# Editing a minibinder against a Tsukamurella acyl-CoA thioesterase

The target was an acyl-CoA thioesterase from Tsukamurella.

Target sequence: MPKKTVEIQMRWSDMDLNAHVNNVLFLRYLEEARIRFMTDVWQAQTGDVAVLVAHQEIDYVRPLVYALEPARFDIWISDIGTSRYTFGYEVFDPAGNLCARAESTLVSIDPRTQRATPIPDDVRTELEAHLGEPVALHRRTSGRG

Starting minibinder: GERLRPSSFYLDGYYFFEFELTRERDGEPPLPSLSQVAVPESELLTDEAFERARDEALARFLERVQ

Folding the sequences together gives this model.
């Protein structure tokens, strides 16, 4: 299966006044999930390659409420281009309720030139092994008959 | 109703445009959708270019969520 499951410990200091994860800090949880997903592939790179998180989309379907038990992030690759790739996420609370769907699009950057650079071959191989469907983000039906 | 909250900030050579749309319906929790887009500052050297990039990012977000 293209999905990996990553468990992310929530921090009480990340909660808003309603004891829900703050939206901006939720992006940091997505980042942690990406890093854990990419650990083996990222460590295989030797050189000076960076990434830009160029685009992120999040749909909340249930508040993610603080708990001592970790939240579960299902994460996969939803699209791969020459220099950019997209992570897909489904996020569950400790009770197993779906709370959010998200996508993050990353661009591989040569930090010396600040230009997009092709995804390294070893990284691309790992991304392709986890390629799955686009995330079912919320869309208003606008009729396309 | 719906409440849209746009914002932007600059970091490390990029402008980030953020949009949050919260739907307010009776009997349902207000659950937002969010978009964040990074645009290189080199593409935004005039007010017109900045406004165009912001408006394009907003239009794409609204097409998805409205």
């Amino acid at each position: 299966m293209p999905k990996k499951t990553v468990e992310i410990q929530m921090r009480w200091s990340d909660m808003d006044l309603n004891a829900h994860v703050n939206n901006v800090l939720f992006l940091r949880y997505l980042e942690e999930a990406r890093i854990r997903f990419m650990t083996d592939v990222w460590q295989a790179q030797t050189g000076d390659v960076a990434v830009l998180v160029a685009h992120q989309e999040i749909d909340y379907v249930r508040p993610l409420v603080y708990a001592l038990e970790p939240a579960r992030f299902d994460i996969w690759i939803s699209d791969i281009g020459t220099s950019r790739y997209t992570f897909g996420y489904e996020v569950f609370d400790p009770a197993g309720n779906l709370c959010a769907r998200a996508e993050s699009t990353l661009v591989s950057i040569d930090p010396r030139t600040q230009r997009a650079t092709p995804i390294p071959d070893d990284v691309r191989t790992e991304l392709e092994a986890h390629l799955g469907e686009p995330v079912a983000l919320h869309r208003r039906t606008s009729g396309r008959g | 109703g719906e409440r849209l909250r746009p914002s932007s900030f600059y970091l490390d050579g990029y402008y980030f445009f953020e949009f949050e749309l919260t739907r307010e319906r009776d009997g349902e929790p207000p659950l937002p959708s969010l978009s964040q887009v990074a645009v290189p500052e080199s593409e935004l050297l005039t007010d017109e270019a900045f406004e165009r990039a912001r408006d394009e990012a907003l239009a794409r977000f609204l097409e998805r969520v409205q």

Nothing here was measured: every structure and outcome came from a computational prediction.

## Leucine 34 to proline

Changing the binder's leucine 34 to proline was predicted to be strongly deleterious, and the starting design remained the current lead. Leu34 sat in the binder's third strand, where it rested against the target's Ile58 and hydrogen bonded to it, backbone to backbone. With proline, no reliable binding arrangement emerged. Proline lacks a backbone NH and fits poorly within a strand, so it probably disrupted the pairing between the two proteins.

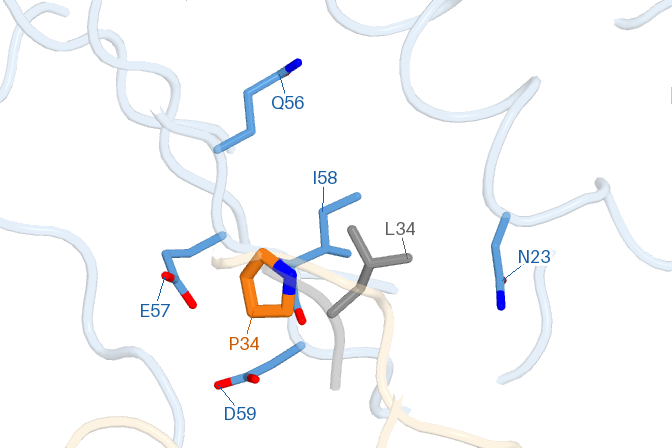
Leucine 34 to proline, laid onto the earlier pose near the target's Asn23, Gln56, Glu57, Ile58 and Asp59, with the old side chain in gray, the new one in orange and target residues in blue. Only one of the repeated predictions is pictured each time, with dashes for its possible hydrogen bonds; the description keeps to bonds found in a majority of the models.

## Leucine 34 to phenylalanine

Phenylalanine in place of the binder's leucine 34 ranked higher, and this design became the current lead. Phe34 kept the backbone bond and side-chain contact with the target's Ile58 while also reaching Asn23 and Leu27 on a target helix. The larger ring plausibly filled the space between strand and helix better. Elsewhere, the target's Arg140 lost both a salt bridge to the binder's Glu2 and a close like-charge encounter with the binder's Arg23.

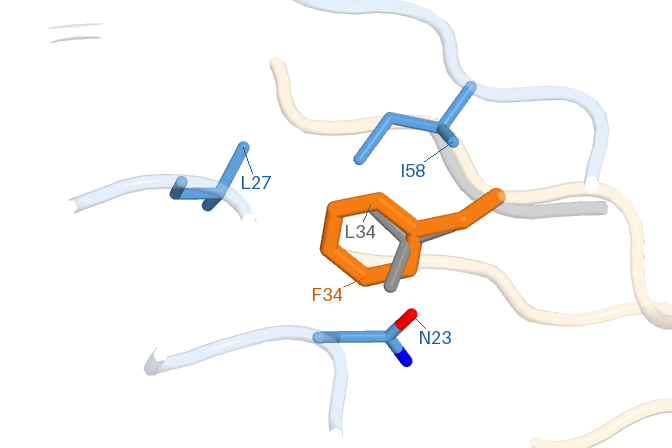
Leucine 34 to phenylalanine, with the target's Asn23, Leu27 and Ile58.

## Arginine 64 to tyrosine

The design that changed arginine 64 to tyrosine, in the binder's helix, ranked far lower than the current lead. Arg64 had formed salt bridges with the target's Glu57 and Asp59, lain against Leu137 and Arg139, and hydrogen bonded to the backbone of His138 and Arg140.

Tyr64 held no lasting contact. The binder moved, and its Ser35 and Gln36 lost side-chain hydrogen bonds to the target. A neutral ring cannot replace a long, positive side chain beside acidic residues, which likely explained the collapse of this network.

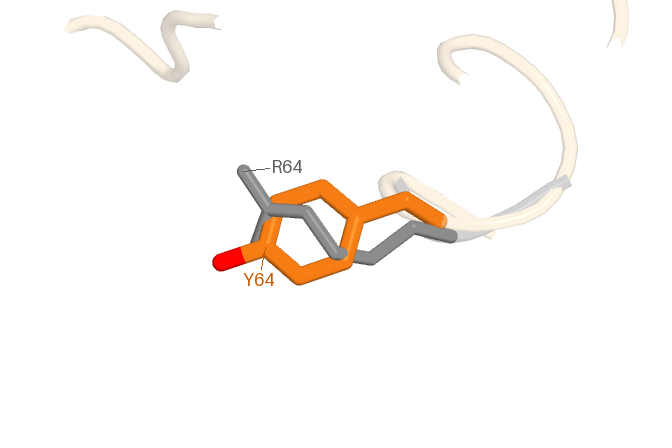
Arginine 64 to tyrosine, with the old binder laid onto the new pose and no target residue near enough to draw.

## Glutamate 20 to alanine

Trimming the binder's glutamate 20 to alanine was predicted to be deleterious. From the second strand, Glu20 had hydrogen bonded to the target's Asn23, whereas Ala20 made no consistent contact. A methyl group was presumably too short to span the gap.

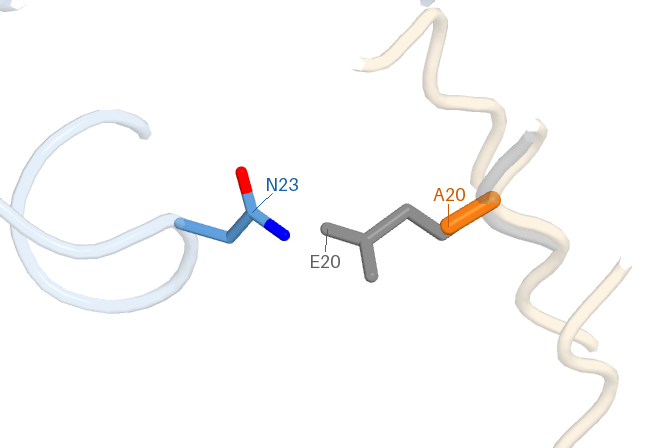
Glutamate 20 to alanine, with the target's Asn23.

## Phenylalanine 34 to isoleucine

With the binder's phenylalanine 34 changed to isoleucine, the design ranked much lower. Ile34 preserved the backbone bond to the target's Ile58, but its side chain met Asn23 and Tyr60 and no longer Leu27 or Ile58. The binder's Ser35 switched its hydrogen bond from the target's Glu57 to His55, and the binder's Arg64 lost its salt bridge to Asp59. Isoleucine is hydrophobic and usually comfortable in strands, so its shorter shape, branched near the backbone, was the likely problem.

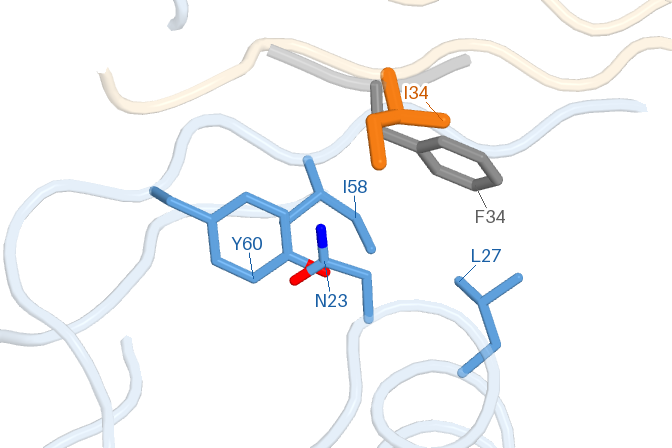
Phenylalanine 34 to isoleucine, with the target's Asn23, Leu27, Ile58 and Tyr60.

## Valine 65 to leucine

The edit of valine 65 to leucine, in the binder's helix, was predicted to be neutral, leaving the current lead in place. Val65 had only grazed the target's His138. The longer leucine brushed Asp59 and Arg140 as well, but these contacts were apparently too slight to matter.

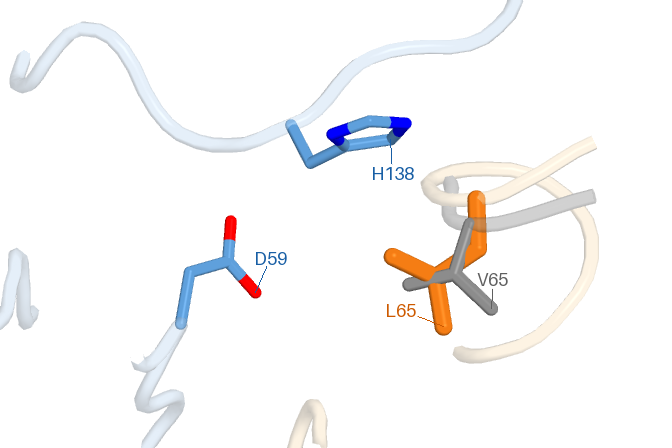
Valine 65 to leucine, with the target's Asp59 and His138.

## Leucine 31 to phenylalanine

Swapping the binder's leucine 31 for phenylalanine was predicted to be highly deleterious. Near the start of the third strand, Leu31 had nestled against the target's Tyr60, Val61, Arg62 and Pro63. Phe31 retained only Val61. The binder was repositioned, losing the hydrogen bonds from its Glu20 to the target's Asn23 and from its Ser35 to Glu57. The rigid ring may have been unable to follow a surface that suited leucine.

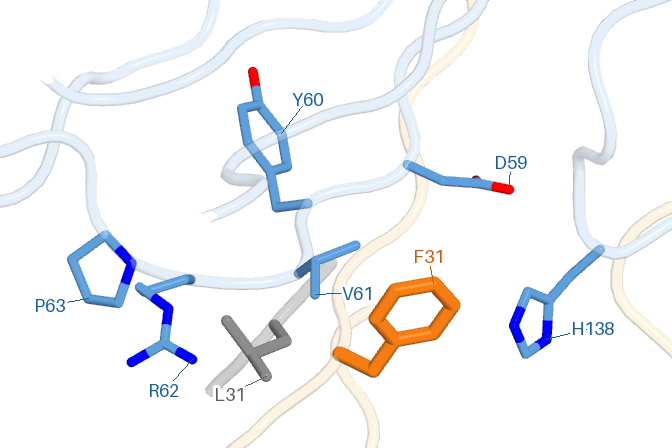
Leucine 31 to phenylalanine, with the target's Asp59, Tyr60, Val61, Arg62, Pro63 and His138.

## Valine 65 to alanine

Shortening the binder's valine 65 to alanine gave a design that ranked lower. The faint contact with the target's His138 disappeared. So did the neighbouring Arg64's contact with the target's Leu137, and the hydrogen bond from the binder's Ser35 to Glu57. Since leucine had been tolerated, some bulk here may have helped hold the helix in position, even with little direct contact.

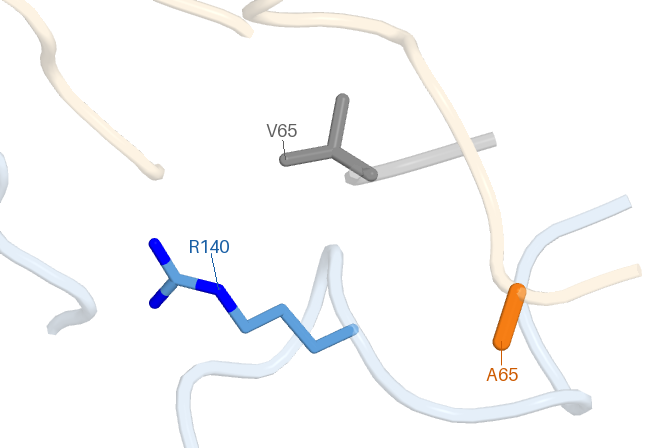
Valine 65 to alanine, with the old binder laid onto the new pose and the target's Arg140 drawn.

## Proline 32 to valine

Replacing the binder's proline 32 with valine was predicted to be beneficial, and the design took over as the current lead, carrying both Val32 and Phe34. Like proline, valine lay against the target's Tyr60 and shared a backbone hydrogen bond with it. The new interaction appeared elsewhere, between Arg25 in a binder loop and the backbone of the target's Val61. Valine favors strand geometry, so it may have settled this end of the third strand and helped the nearby loop approach.

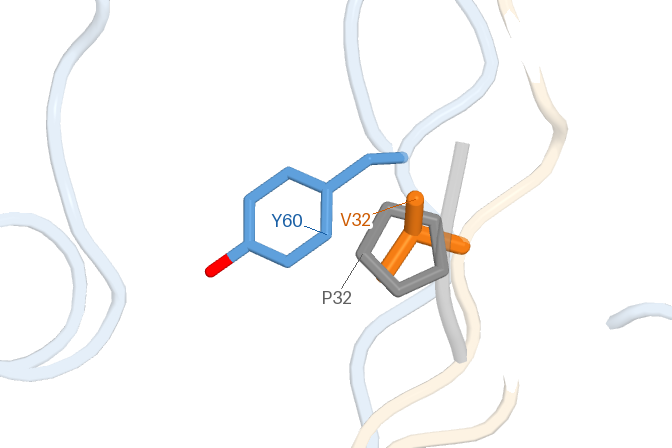
Proline 32 to valine, with the target's Tyr60.

## Leucine 31 to glutamate

The design with the binder's leucine 31 changed to glutamate ranked far below the current lead. By now Leu31 only skimmed the target's Tyr60 and Val61, yet with Glu31 the complex could not be modelled with confidence. Such light contacts did not explain so large an effect. A charge may have been unwelcome beside these nonpolar groups, or leucine may have supported the binder's own structure.

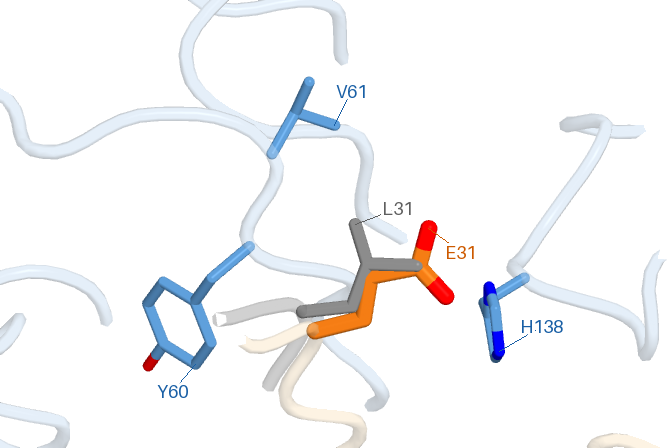
Leucine 31 to glutamate, with the target's Tyr60, Val61 and His138.

## Valine 37 to tyrosine

A large drop in rank followed the edit of valine 37 to tyrosine, in the binder's third strand. Both side chains leaned on the target's His55, so the visible changes lay elsewhere. The binder's Arg23 and Ser35 lost hydrogen bonds to the target's His138 and Glu57, respectively, although the binder's Arg64 also escaped a like-charge encounter with Arg139. The bulky ring may have disturbed the fit along the paired strands.

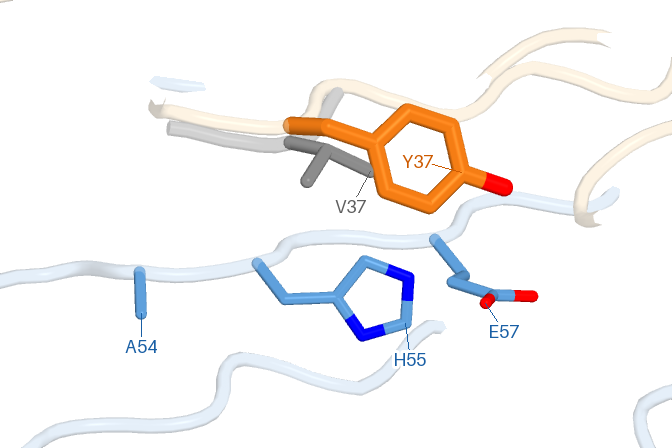
Valine 37 to tyrosine, with the target's Ala54, His55 and Glu57.

## Phenylalanine 34 to leucine

Returning the binder's phenylalanine 34 to leucine was predicted to be deleterious. Leu34 maintained the backbone bond to the target's Ile58 and touched both Ile58 and Asn23, but fell short of Leu27. Among the side chains tried here, only phenylalanine reached Leu27, supporting the idea that its advantage came from bridging the target's strand and helix.

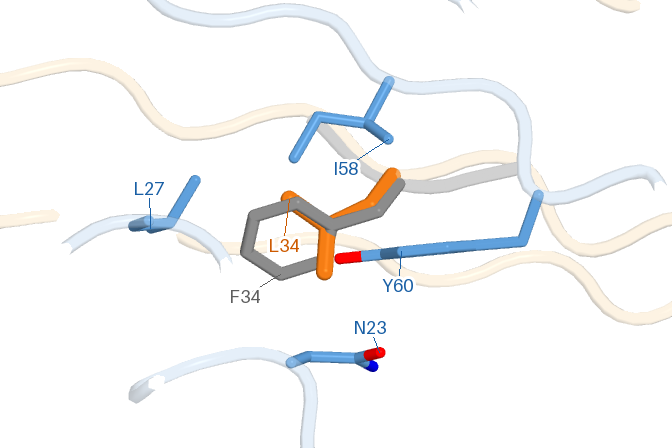
Phenylalanine 34 to leucine, with the target's Asn23, Leu27, Ile58 and Tyr60.

## Alanine 38 to phenylalanine

Enlarging the binder's alanine 38 to phenylalanine sent the design much lower in rank. Ala38, toward the far end of the third strand, had sat against the target's Ala54 and formed a backbone hydrogen bond with it. Phe38 kept those interactions and added contact with the target's Val53. The contacts therefore offered no explanation, though a large ring could have strained a spot suited to a small residue.

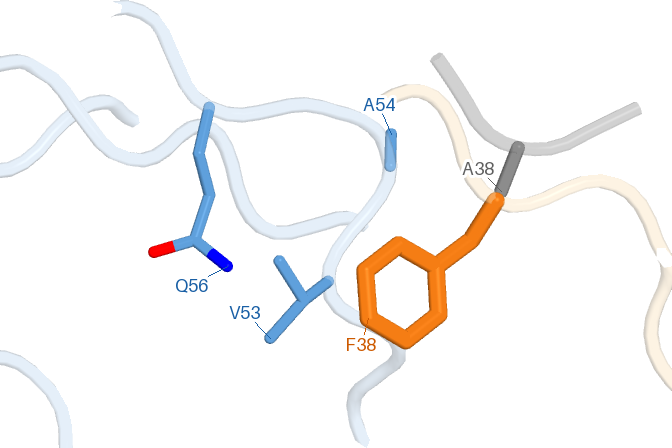
Alanine 38 to phenylalanine, with the target's Val53, Ala54 and Gln56.

## Glutamate 20 to methionine

Methionine in place of the binder's glutamate 20 was predicted to be neutral and was not carried forward. The hydrogen bond to the target's Asn23 gave way to a packing contact with the same residue. Alongside the alanine result, this suggested that reaching Asn23 mattered more than carrying a charge.

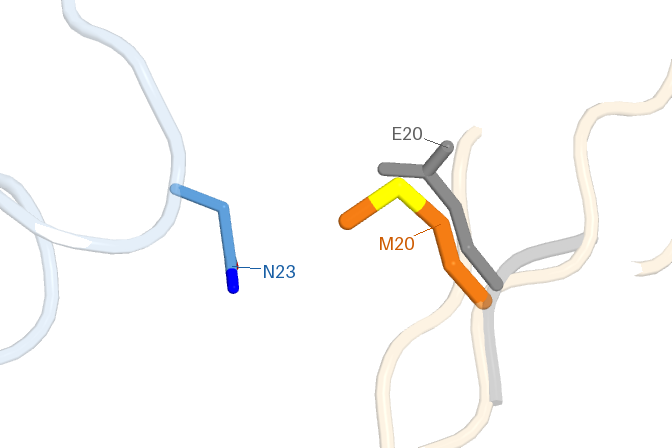
Glutamate 20 to methionine, with the target's Asn23.

## Glutamine 36 to histidine

Changing glutamine 36 to histidine, midway along the binder's third strand, left the rank about the same, and Gln36 stayed. The backbone bond to the target's Gln56 survived, while the side chain traded its hydrogen bond with Gln56 for contact with the target's Leu27. The binder's Leu31 gained contact with the target's Asp59, and its Ala38 lost its packing against Ala54. These gains and losses seemed to cancel.

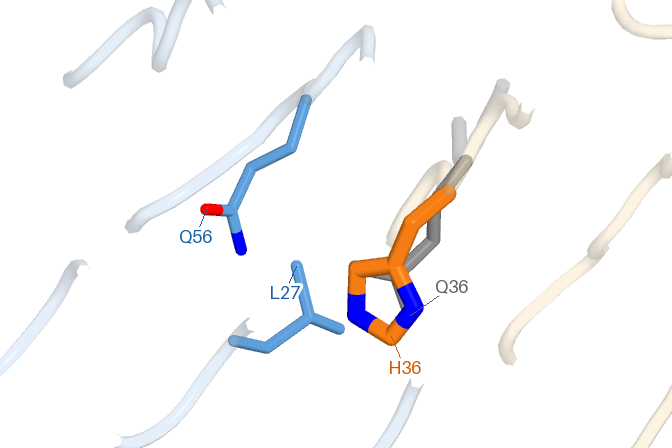
Glutamine 36 to histidine, with the target's Leu27 and Gln56.

## Glutamate 20 to tyrosine

The design changing the binder's glutamate 20 to tyrosine ranked roughly level with the current lead, which was retained. Tyr20 both hydrogen bonded to the target's Asn23 and lay against it. Combining the interactions of glutamate and methionine brought no predicted gain, suggesting that either way of engaging Asn23 was enough.

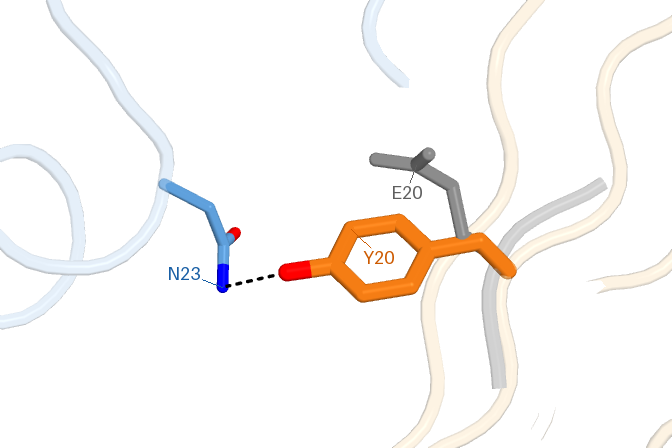
Glutamate 20 to tyrosine, with the target's Asn23.

## Glutamate 63 to glycine

Reducing glutamate 63 to glycine, in the binder's helix, was predicted to be neutral, so the current lead was unchanged. Either residue made only glancing contact with the target's Arg140. Despite its opposite charge, Glu63 had formed no salt bridge there, which probably explained why its side chain was dispensable.

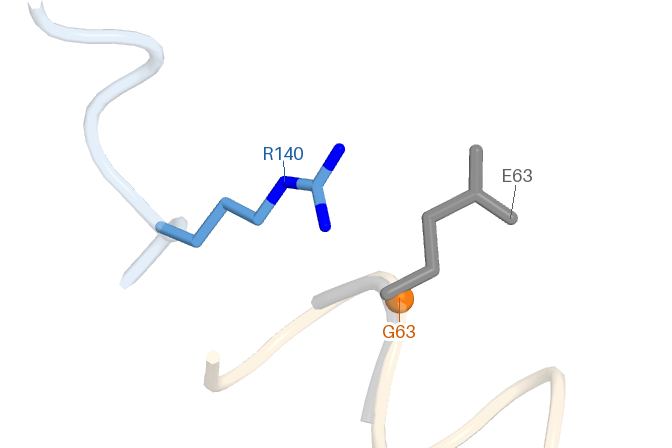
Glutamate 63 to glycine, with the target's Arg140.

## The final design

The best design combined leucine 34 to phenylalanine with proline 32 to valine. It ranked far higher than the starting design, and its interface was predicted with confidence.

Final minibinder: GERLRPSSFYLDGYYFFEFELTRERDGEPPLVSFSQVAVPESELLTDEAFERARDEALARFLERVQ

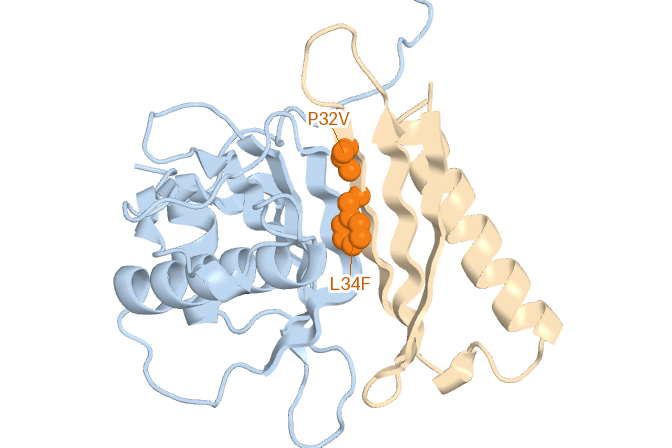
The whole final complex, with the target in pale blue, the binder in pale orange and the side chains that differ from the start as orange spheres.

## What this target wants from a binder

The predictions favored a binder strand paired with the target's strand, with binder positions 32, 34, 36 and 38 making backbone hydrogen bonds to the target's Tyr60, Ile58, Gln56 and Ala54. On the binder, valine was preferred to proline at 32. Position 34 did best with phenylalanine, which spanned the target's Ile58, Asn23 and Leu27. Leucine ranked lower there, and isoleucine and proline far lower.

Beyond that strand, the predictions favored keeping the binder's Arg64 against the target's acidic Glu57 and Asp59 and the stretch from Leu137 to Arg140. Binder position 20 needed enough length to reach the target's Asn23, with glutamate, methionine and tyrosine all serving. Position 65 accepted valine or leucine, 36 accepted glutamine or histidine, and 63 tolerated glycine.

The binder edits to avoid, by these predictions, were alanine at 20 or 65, glutamate at 31, and the aromatic replacements tried at 31, 37, 38 and 64. Leu31, Val37 and Ala38 were best left alone, and added bulk was predicted to be beneficial only at position 34.